User: How does this antibody Fv sit on its target, the HTH-type transcriptional regulator PuuR from Psychrobacter?

Target: MTTFFSDEWKEPKARVVVTPKDLIELSEPSSRVSLKQVYNCSTTKNLGFLIETYQPNSSTEEKIAHEGEEIGTVIEGKVLIRIEETTYLLNEGDSYVIDTIKPHTFINPTDGVTRIVSAHTPTTY

Starting design: VH: EVQLVESGGGLVQPGGSLRLSCAASGFTFSDYWMNWVRQAPGKGLEWVSWINEAGDNTYYADSVKGRFTISRDNAKNSLSLQMNSLRDEDTAVYYCARLGIYWYKSASGVWGQGTTVTVSS VL: DIQMTQSPSSVSASVGDRVTITCRASQGIQELLAWYQQKPGKAPKFLIYAASSLASGVPSRFSGSGSGTDFTLTISSLQPEDFATYYCLQLGKTPYTFGGGTKVEIK

Here is the predicted structure of the unmutated complex.
């Protein structure tokens, strides 16, 4: 809460359940990749969780290398993950573990929507 | 109909520069990553460069890294390849291409007719 | 870089023949392989994606198979319009690399 940080807060019950309308969209409105943050007010500040939706053919911009780790699972569709010069294919149900100090990008190579759930440390945007 | 049309090829001396352009039509250009592929006379295909749909991710073949720059203007439906410090071995037909991507159901790869670059002393 | 070894470099065949073309990658690329057809003076045409999936509009006499390092394109009954040069392309690691090509010629 922890963000009591932030302040105020409160109620642990209100923080235990996060519904879809409570998610925080991190992407620009025009982006074809949606990154919705589930939890950003933890006292730990070290754990972020995202629900990611990739429109057909969409990709993230190549992220600047930064210290940290990300894990995730493809819950719908497929994704290509490019880490430096190597591309990895993940099918629905596959999971990844990446060291985010290396440049990386995510690409939906399909005509359908791809959905990923992921966790990362430290929290970055 | 989906169409890619290259232009800007020509004769140039070693060390010179050329800028190739590719006009896209018949599809939503900004939804697709784009490529340049070249073919030297009598030789096979060689991938040159790739750019993502937003234009903020690029990749290059080692033979052209540092000399060639791929870019796109999504407002104009246009792909470009700036070629600097040209060498005899850069002589080729250059194709603008939408390569089929993995599991992509509309994976009708589209290639232009090509534009010829000749680098000669 | 991943080297793609494509064989044979050429094959002479008659209409109706079965033609098999292979590509071998120097390291594993899962199914991240495509096949292209090119006729003289023309741009390449997309045939196969993901090693085994036919691109839209490609006749069913074409098939692809393989995973990892070894890949095959098969034309089950060669037709007059199939005389062309065929290339594989690996998409597993940049720089992306084509095989050296296989020219299918009329006998």
């Amino acid at each position: 809460m922890t963000t009591f940080f932030s302040d105020e807060w409160k109620e642990p019950k209100a923080r235990v359940v996060v519904t879809p309308k409570d998610l925080i969209e991190l992407s620009e409105p025009s982006s074809r990749v949606s990154l919705k943050q589930v939890y950003n007010c933890s006292t730990t500040k070290n754990l972020g969780f995202l629900i990611e939706t990739y429109q057909p053919n969409s990709s993230t911009e190549e992220k600047i290398a930064h210290e940290g780790e990300e894990i995730g699972t493809v819950i719908e569709g497929k994704v290509l993950i490019r880490i430096e010069e190597t591309t990895y294919l993940l099918n629905e149900g596959d999971s990844y573990v990446i060291d985010t100090i290396k440049p990386h990008t995510f690409i939906n190579p399909t005509d359908g929507v791809t959905r990923i759930v992921s966790a990362h440390t430290p929290t970055t945007y | 109909e989906v169409q890619l049309v290259e232009s800007g090829g020509g004769l140039v001396q070693p060390g010179g520069s050329l800028r190739l352009s590719c006009a896209a039509s018949g599809f939503t250009f900004s939804d697709y990553w784009m490529n340049w592929v070249r073919q030297a006379p009598g030789k096979g295909l060689e991938w040159v460069s790739w750019i993502n749909e937003a234009g903020d991710n690029t990749y290059y073949a080692d033979s052209v890294k540092g000399r060639f720059t791929i870019s796109r203007d999504n407002a104009k439906n246009s792909l470009s390849l700036q070629m600097n410090s040209l060498r005899d071995e850069d002589t080729a037909v250059y194709y603008c291409a939408r390569l089929g991507i993995y599991w992509y159901k509309s994976a009708s790869g589209v290639w232009g007719q090509g534009t010829t670059v000749t680098v000669s002393s | 870089d991943i080297q793609m070894t494509q064989s044979p470099s050429s094959v002479s065949a008659s209409v109706g023949d079965r033609v098999t073309i292979t590509c071998r990658a120097s390291q594993g690329i899962q199914e991240l392989l495509a096949w292209y057809q090119q006729k003289p003076g023309k741009a390449p045409k997309f045939l196969i994606y993901a090693a085994s999936s036919l691109a839209s509009g490609v006749p069913s006499r074409f098939s692809g198979s393989g995973s990892g390092t070894d890949f095959t394109l098969t034309i089950s009954s060669l037709q007059p319009e199939d005389f062309a040069t065929y290339y594989c392309l690996q998409l597993g690691k940049t720089p992306y690399t084509f095989g050296g090509g296989t020219k299918v010629e009329i006998k």

Model: The structures are models, so every effect on binding is a prediction too. Numbering runs sequentially along each chain.

VL lies along a target strand: VL G92 and T94 pair backbone to backbone with target T87 and E85, while VL Q30 hydrogen-bonds to the backbone of target L89. VH sets aromatic side chains against target R82, I107 and the P109 to D111 loop, and VH D31 forms a salt bridge with target R32.

User: What does VH Y104->N do in CDR-H3?

Model: It is predicted to boost binding, and this variant becomes the working design. Tyrosine hydrogen-bonds to target N57 and rests against it and target P109, T110 and D111. Asparagine keeps the bond and the D111 contact, so the ring seems dispensable. Elsewhere, VH N57 gains a hydrogen bond to target E62, and VH Y102 leaves target P109.

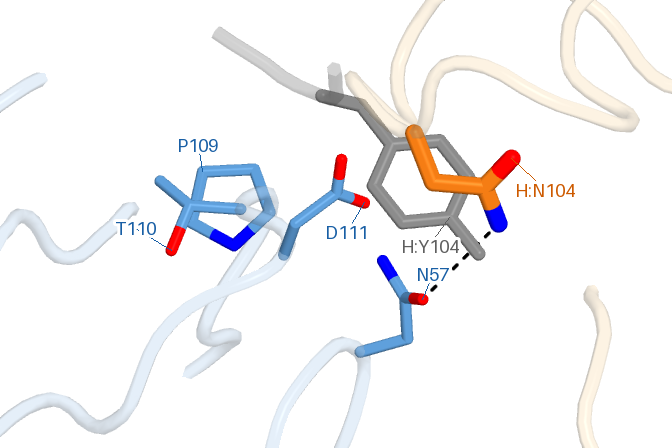
VH Y104->N, with the old side chain gray, the new one orange, and target N57, P109, T110 and D111 blue. Each close-up shows one of several predicted models, with close polar atoms joined by dashes; only those that persist from model to model count as bonds in the text.

User: And VL Q30->F in CDR-L1?

Model: Predicted binding diminishes sharply, so glutamine stays. It lies against target L89 and hydrogen-bonds to its backbone, a bond a phenyl ring cannot make. That loss is a plausible cause, though the variant cannot be placed reliably on the target.

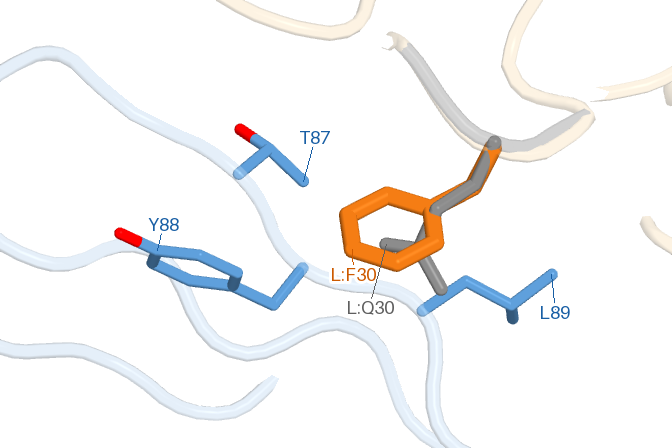
VL Q30->F laid onto the earlier design's pose, beside target T87, Y88 and L89.

User: What about its neighbor, VL E31->D?

Model: This mutation is predicted to diminish binding greatly and is dropped. Glutamate rests against target L89, and aspartate has the same charge with less reach. No dependable pose emerges, so the contacts leave the size of the effect unexplained.

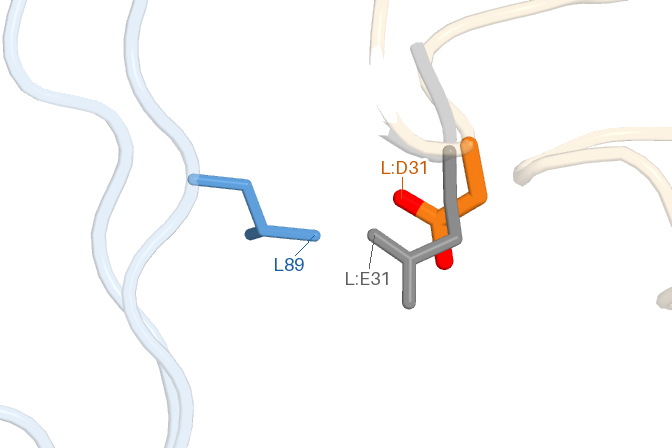
VL E31->D beside target L89.

User: How does VH Y59->N fare in CDR-H2?

Model: Binding is expected to stay about the same, and tyrosine remains. Either side chain only grazes target E85, which suggests the ring contributes little here.

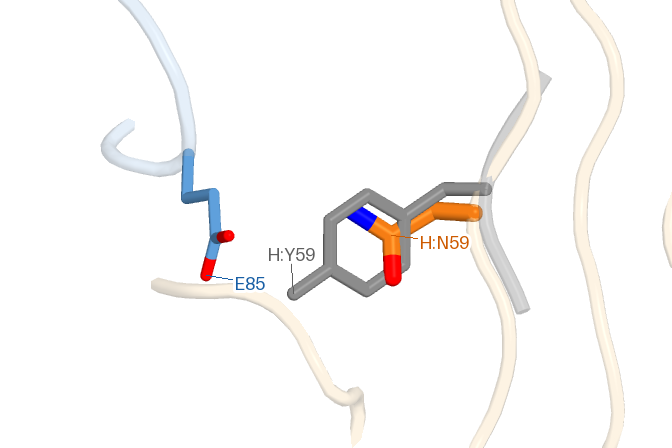
VH Y59->N beside target E85.

User: What happens with VL Q30->V?

Model: Valine is predicted to diminish binding severely, and it is not kept. Short and nonpolar, it cannot supply glutamine's hydrogen bond to the target L89 backbone. The variant's placement is too uncertain to describe new contacts.

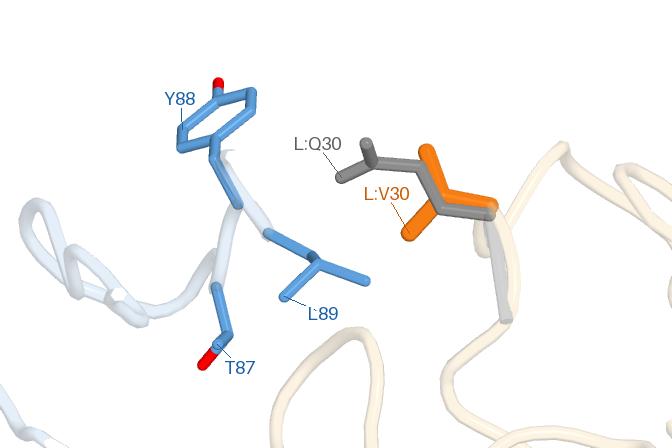
VL Q30->V laid onto the earlier design's pose, near target T87, Y88 and L89.

User: And VL G92->K in CDR-L3?

Model: Lysine is predicted to boost binding and joins the working design. It preserves glycine's backbone pairing with target T87, adds a hydrogen bond to that residue's backbone, and lies against target T86 and T87. VL Y96 also gains a hydrogen bond to target R82. Lysine forms no salt bridge, so the benefit probably comes from covering more of the strand and from the added bonds.

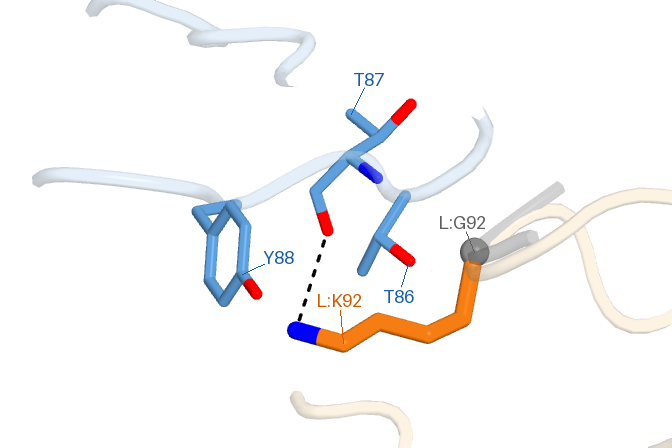
VL G92->K with target T86, T87 and Y88.

User: What does VL Q30->I do?

Model: Modeled binding is greatly diminished, so the working design keeps glutamine. Isoleucine might seem a good partner for target L89, but its side chain cannot bond to that backbone as glutamine's does. With no trustworthy pose, this explanation remains an inference.

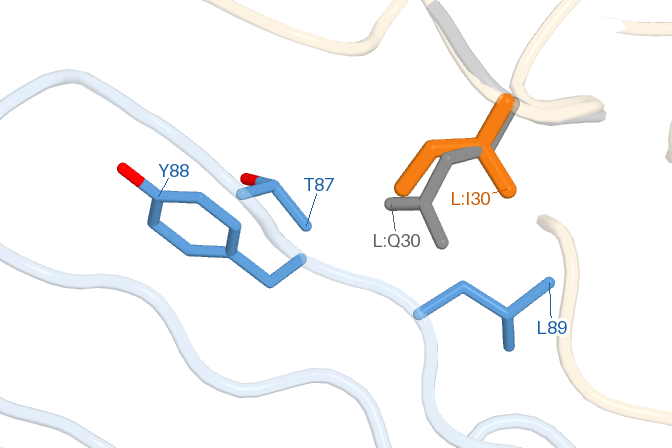
VL Q30->I laid onto the earlier design's pose, alongside target T87, Y88 and L89.

User: How about VH W33->D in CDR-H1?

Model: The mutation is predicted to boost binding and is carried forward. Tryptophan leans on target R82 and I107, whereas aspartate forms a salt bridge with R82. VH E53 also bridges to that arginine, and VH N52 gains a hydrogen bond to target E62.

In exchange, hydrogen bonds from VH E53 to target S59 and from VL Y96 to target R82 disappear, and VH D56 sits near the like-charged target E62. Pairing the arginine's positive charge appears to outweigh these costs.

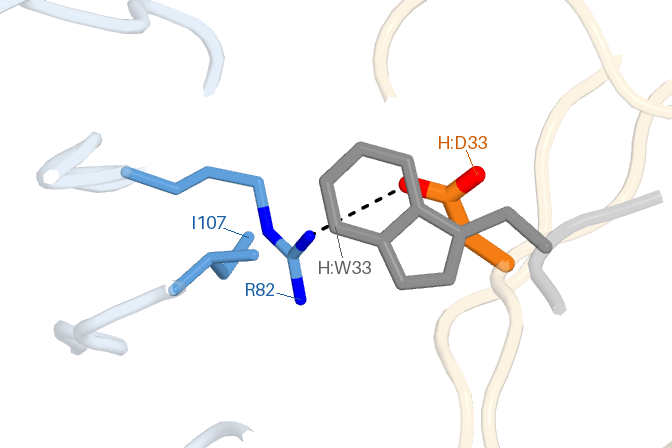
VH W33->D with target R82 and I107.

User: What comes of VH N104->D?

Model: Predicted binding holds roughly steady, and asparagine stays. Aspartate still touches target N57 but gives up the hydrogen bond to it and the contact with target D111. Neither seems essential.

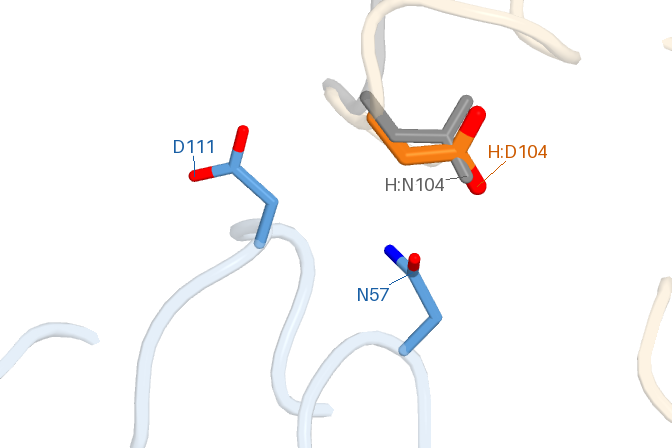
VH N104->D with target N57 and D111.

User: And VL Q30->N?

Model: It is predicted to diminish binding steeply and is set aside. Asparagine retains the amide but is one carbon shorter, and it holds no stable contact with the target, losing both interactions with L89. The salt bridge from VH E53 to target R82 also goes. This position apparently needs reach as well as hydrogen-bonding chemistry.

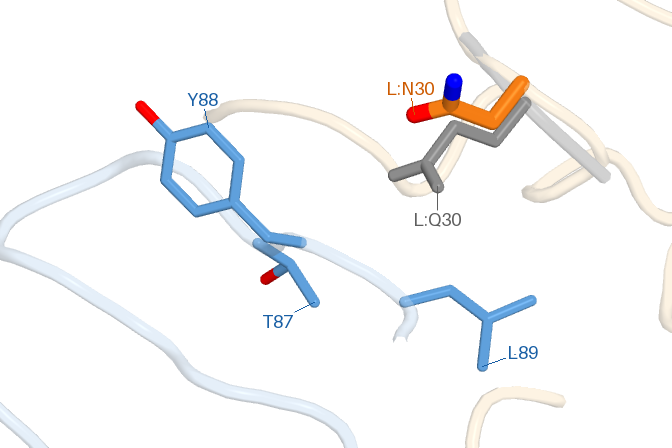
VL Q30->N with target T87, Y88 and L89.

User: What about VH N52->D in CDR-H2?

Model: Little change in binding is predicted, so asparagine remains. Its hydrogen bond to target E62 gives way to two negative charges close together. That looks unfavorable, and the contacts do not explain why it is tolerated.

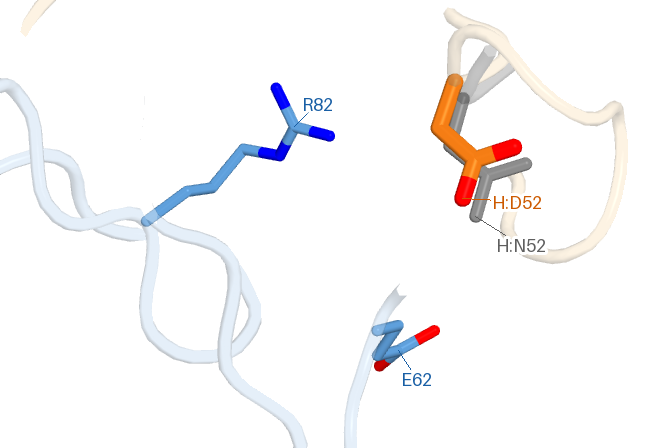
VH N52->D with target E62 and R82.

User: How does VL E31->K fare?

Model: Reversing the charge is predicted to diminish binding, and glutamate is retained. Both side chains only brush target L89 in this setting. VH W103 gains contact with target K78, and VH N104 gains a backbone bond with target P109, so the contacts do not account for the decline.

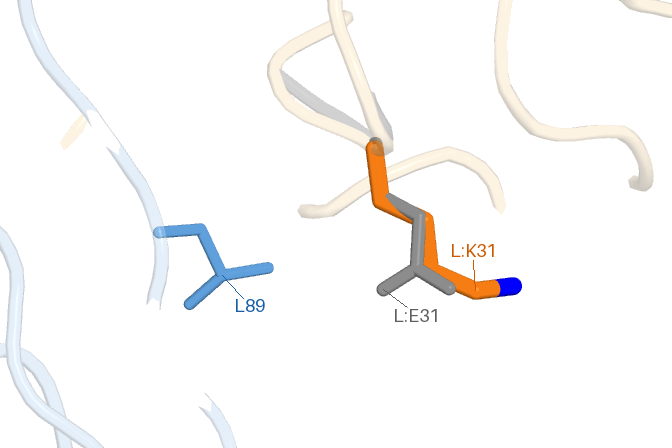
VL E31->K beside target L89.

User: What if VH N104->Y restores the tyrosine?

Model: Expected binding is essentially unchanged, and the working design keeps asparagine. Tyrosine lacks the hydrogen bond to target N57 but lies against target N57, T110 and D111 and pairs its backbone with target P109. VH Y32 picks up a bond to target N57. Asparagine's earlier advantage may depend on the surrounding residues, since other mutations have entered in between.

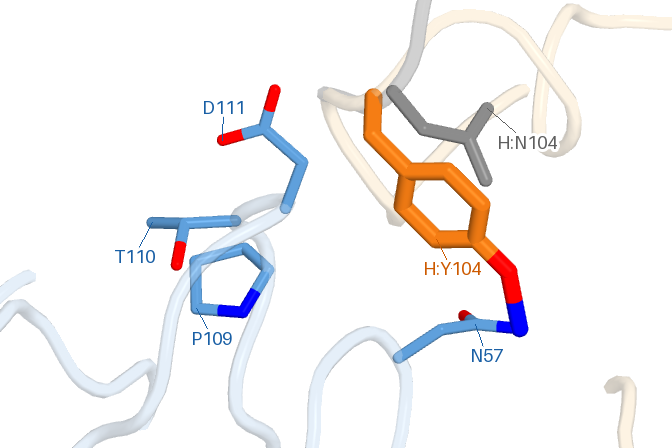
VH N104->Y with target N57, P109, T110 and D111.

User: And VH N104->Q?

Model: This leaves predicted binding about level and is not adopted. The longer amide still touches and hydrogen-bonds to target N57 while losing contact with target D111, consistent with a tolerant position.

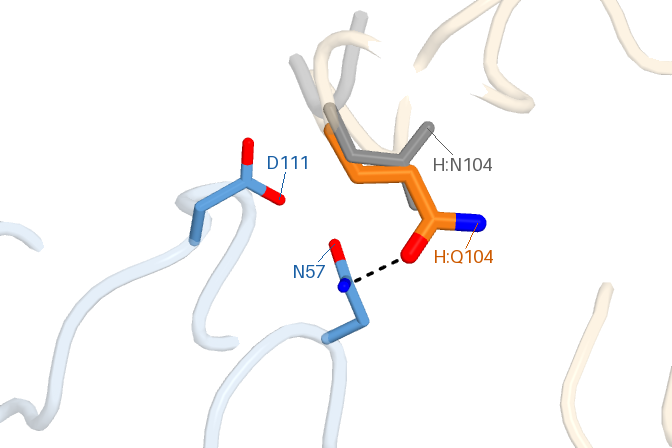
VH N104->Q with target N57 and D111.

User: What does VH I101->E do in CDR-H3?

Model: Modeled binding hardly moves, so isoleucine stays. It rests against target L80, whereas glutamate only skims target L80 and P109. VH W103 takes up contact with L80, and VH N104 gains a backbone bond with P109, which may compensate. VH E53 trades its salt bridge with target R82 for a hydrogen bond to target S59.

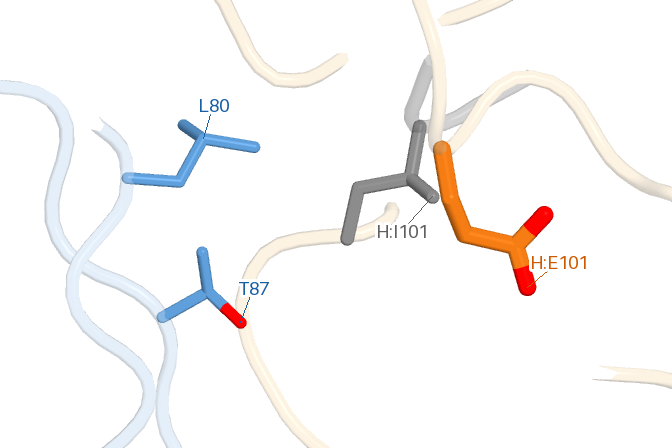
VH I101->E with target L80 and T87.

User: How about VH E53->Q in CDR-H2?

Model: No clear shift in binding is predicted, and glutamate remains. Glutamine replaces the salt bridge to target R82 with a hydrogen bond to target S59. With VH D33 already paired to the arginine, a second acid may be optional.

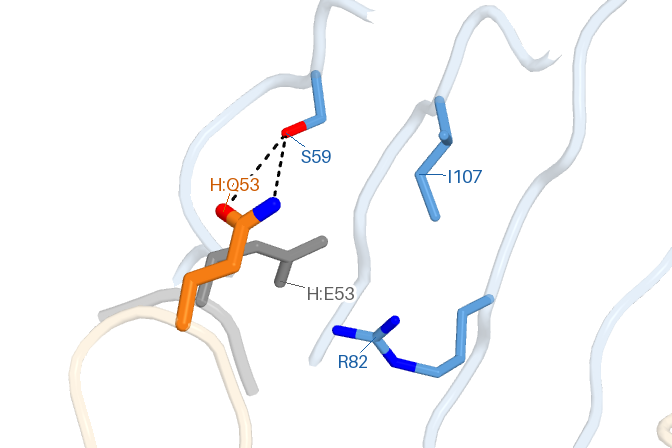
VH E53->Q with target S59, R82 and I107.

User: And VL T94->H in CDR-L3?

Model: The variant is predicted to bind about as well, so threonine stays. Histidine preserves the backbone pairing with target E85, exchanging threonine's packing and other hydrogen bond there for a further bond to the E85 backbone. VH Y59 also bonds to that backbone. The shared main-chain pairing may matter more than the side chain.

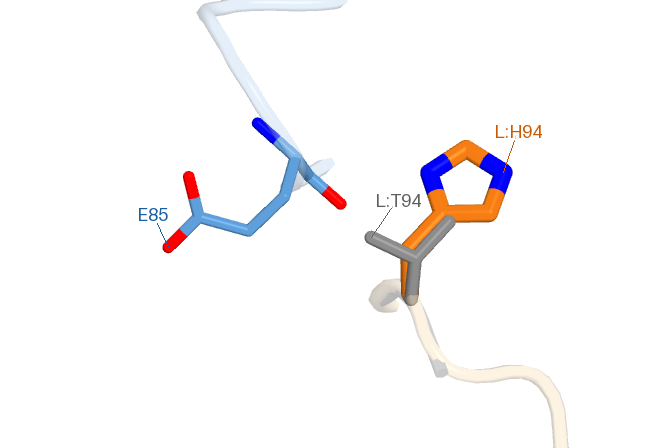
VL T94->H beside target E85.

User: Which design comes out best overall?

Model: It is the working design carrying VH Y104->N, VL G92->K and VH W33->D. Together these are predicted to boost binding greatly over the start, and the interface is modeled with confidence.

Final design: VH: EVQLVESGGGLVQPGGSLRLSCAASGFTFSDYDMNWVRQAPGKGLEWVSWINEAGDNTYYADSVKGRFTISRDNAKNSLSLQMNSLRDEDTAVYYCARLGIYWNKSASGVWGQGTTVTVSS VL: DIQMTQSPSSVSASVGDRVTITCRASQGIQELLAWYQQKPGKAPKFLIYAASSLASGVPSRFSGSGSGTDFTLTISSLQPEDFATYYCLQLKKTPYTFGGGTKVEIK

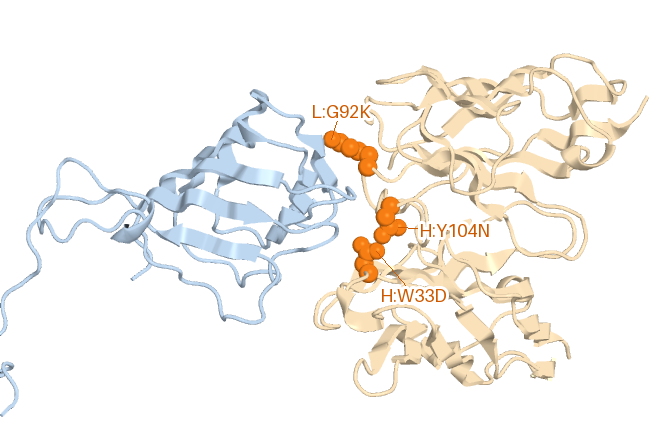
The whole final complex, with the target pale blue, the binder pale orange, and side chains that differ from the start as orange spheres.

User: What does this target want from a binder?

Model: The predictions favor hydrogen bonds along the target backbone from E85 to L89. That means glutamine at VL 30, lysine over glycine at VL 92, and intact backbone pairing at VL 92 and 94. Opposite target R82, they favor aspartate over tryptophan at VH 33. Asparagine suits VH 104, near target N57, although aspartate, glutamine and tyrosine do about as well in the final setting. VH 52, 53, 59 and 101 each tolerate the one alternative tried.

The changes to avoid cluster in CDR-L1, beside target L89. Hydrophobic side chains or a shorter amide at VL 30, and aspartate or lysine in place of VL E31, are all predicted to diminish binding.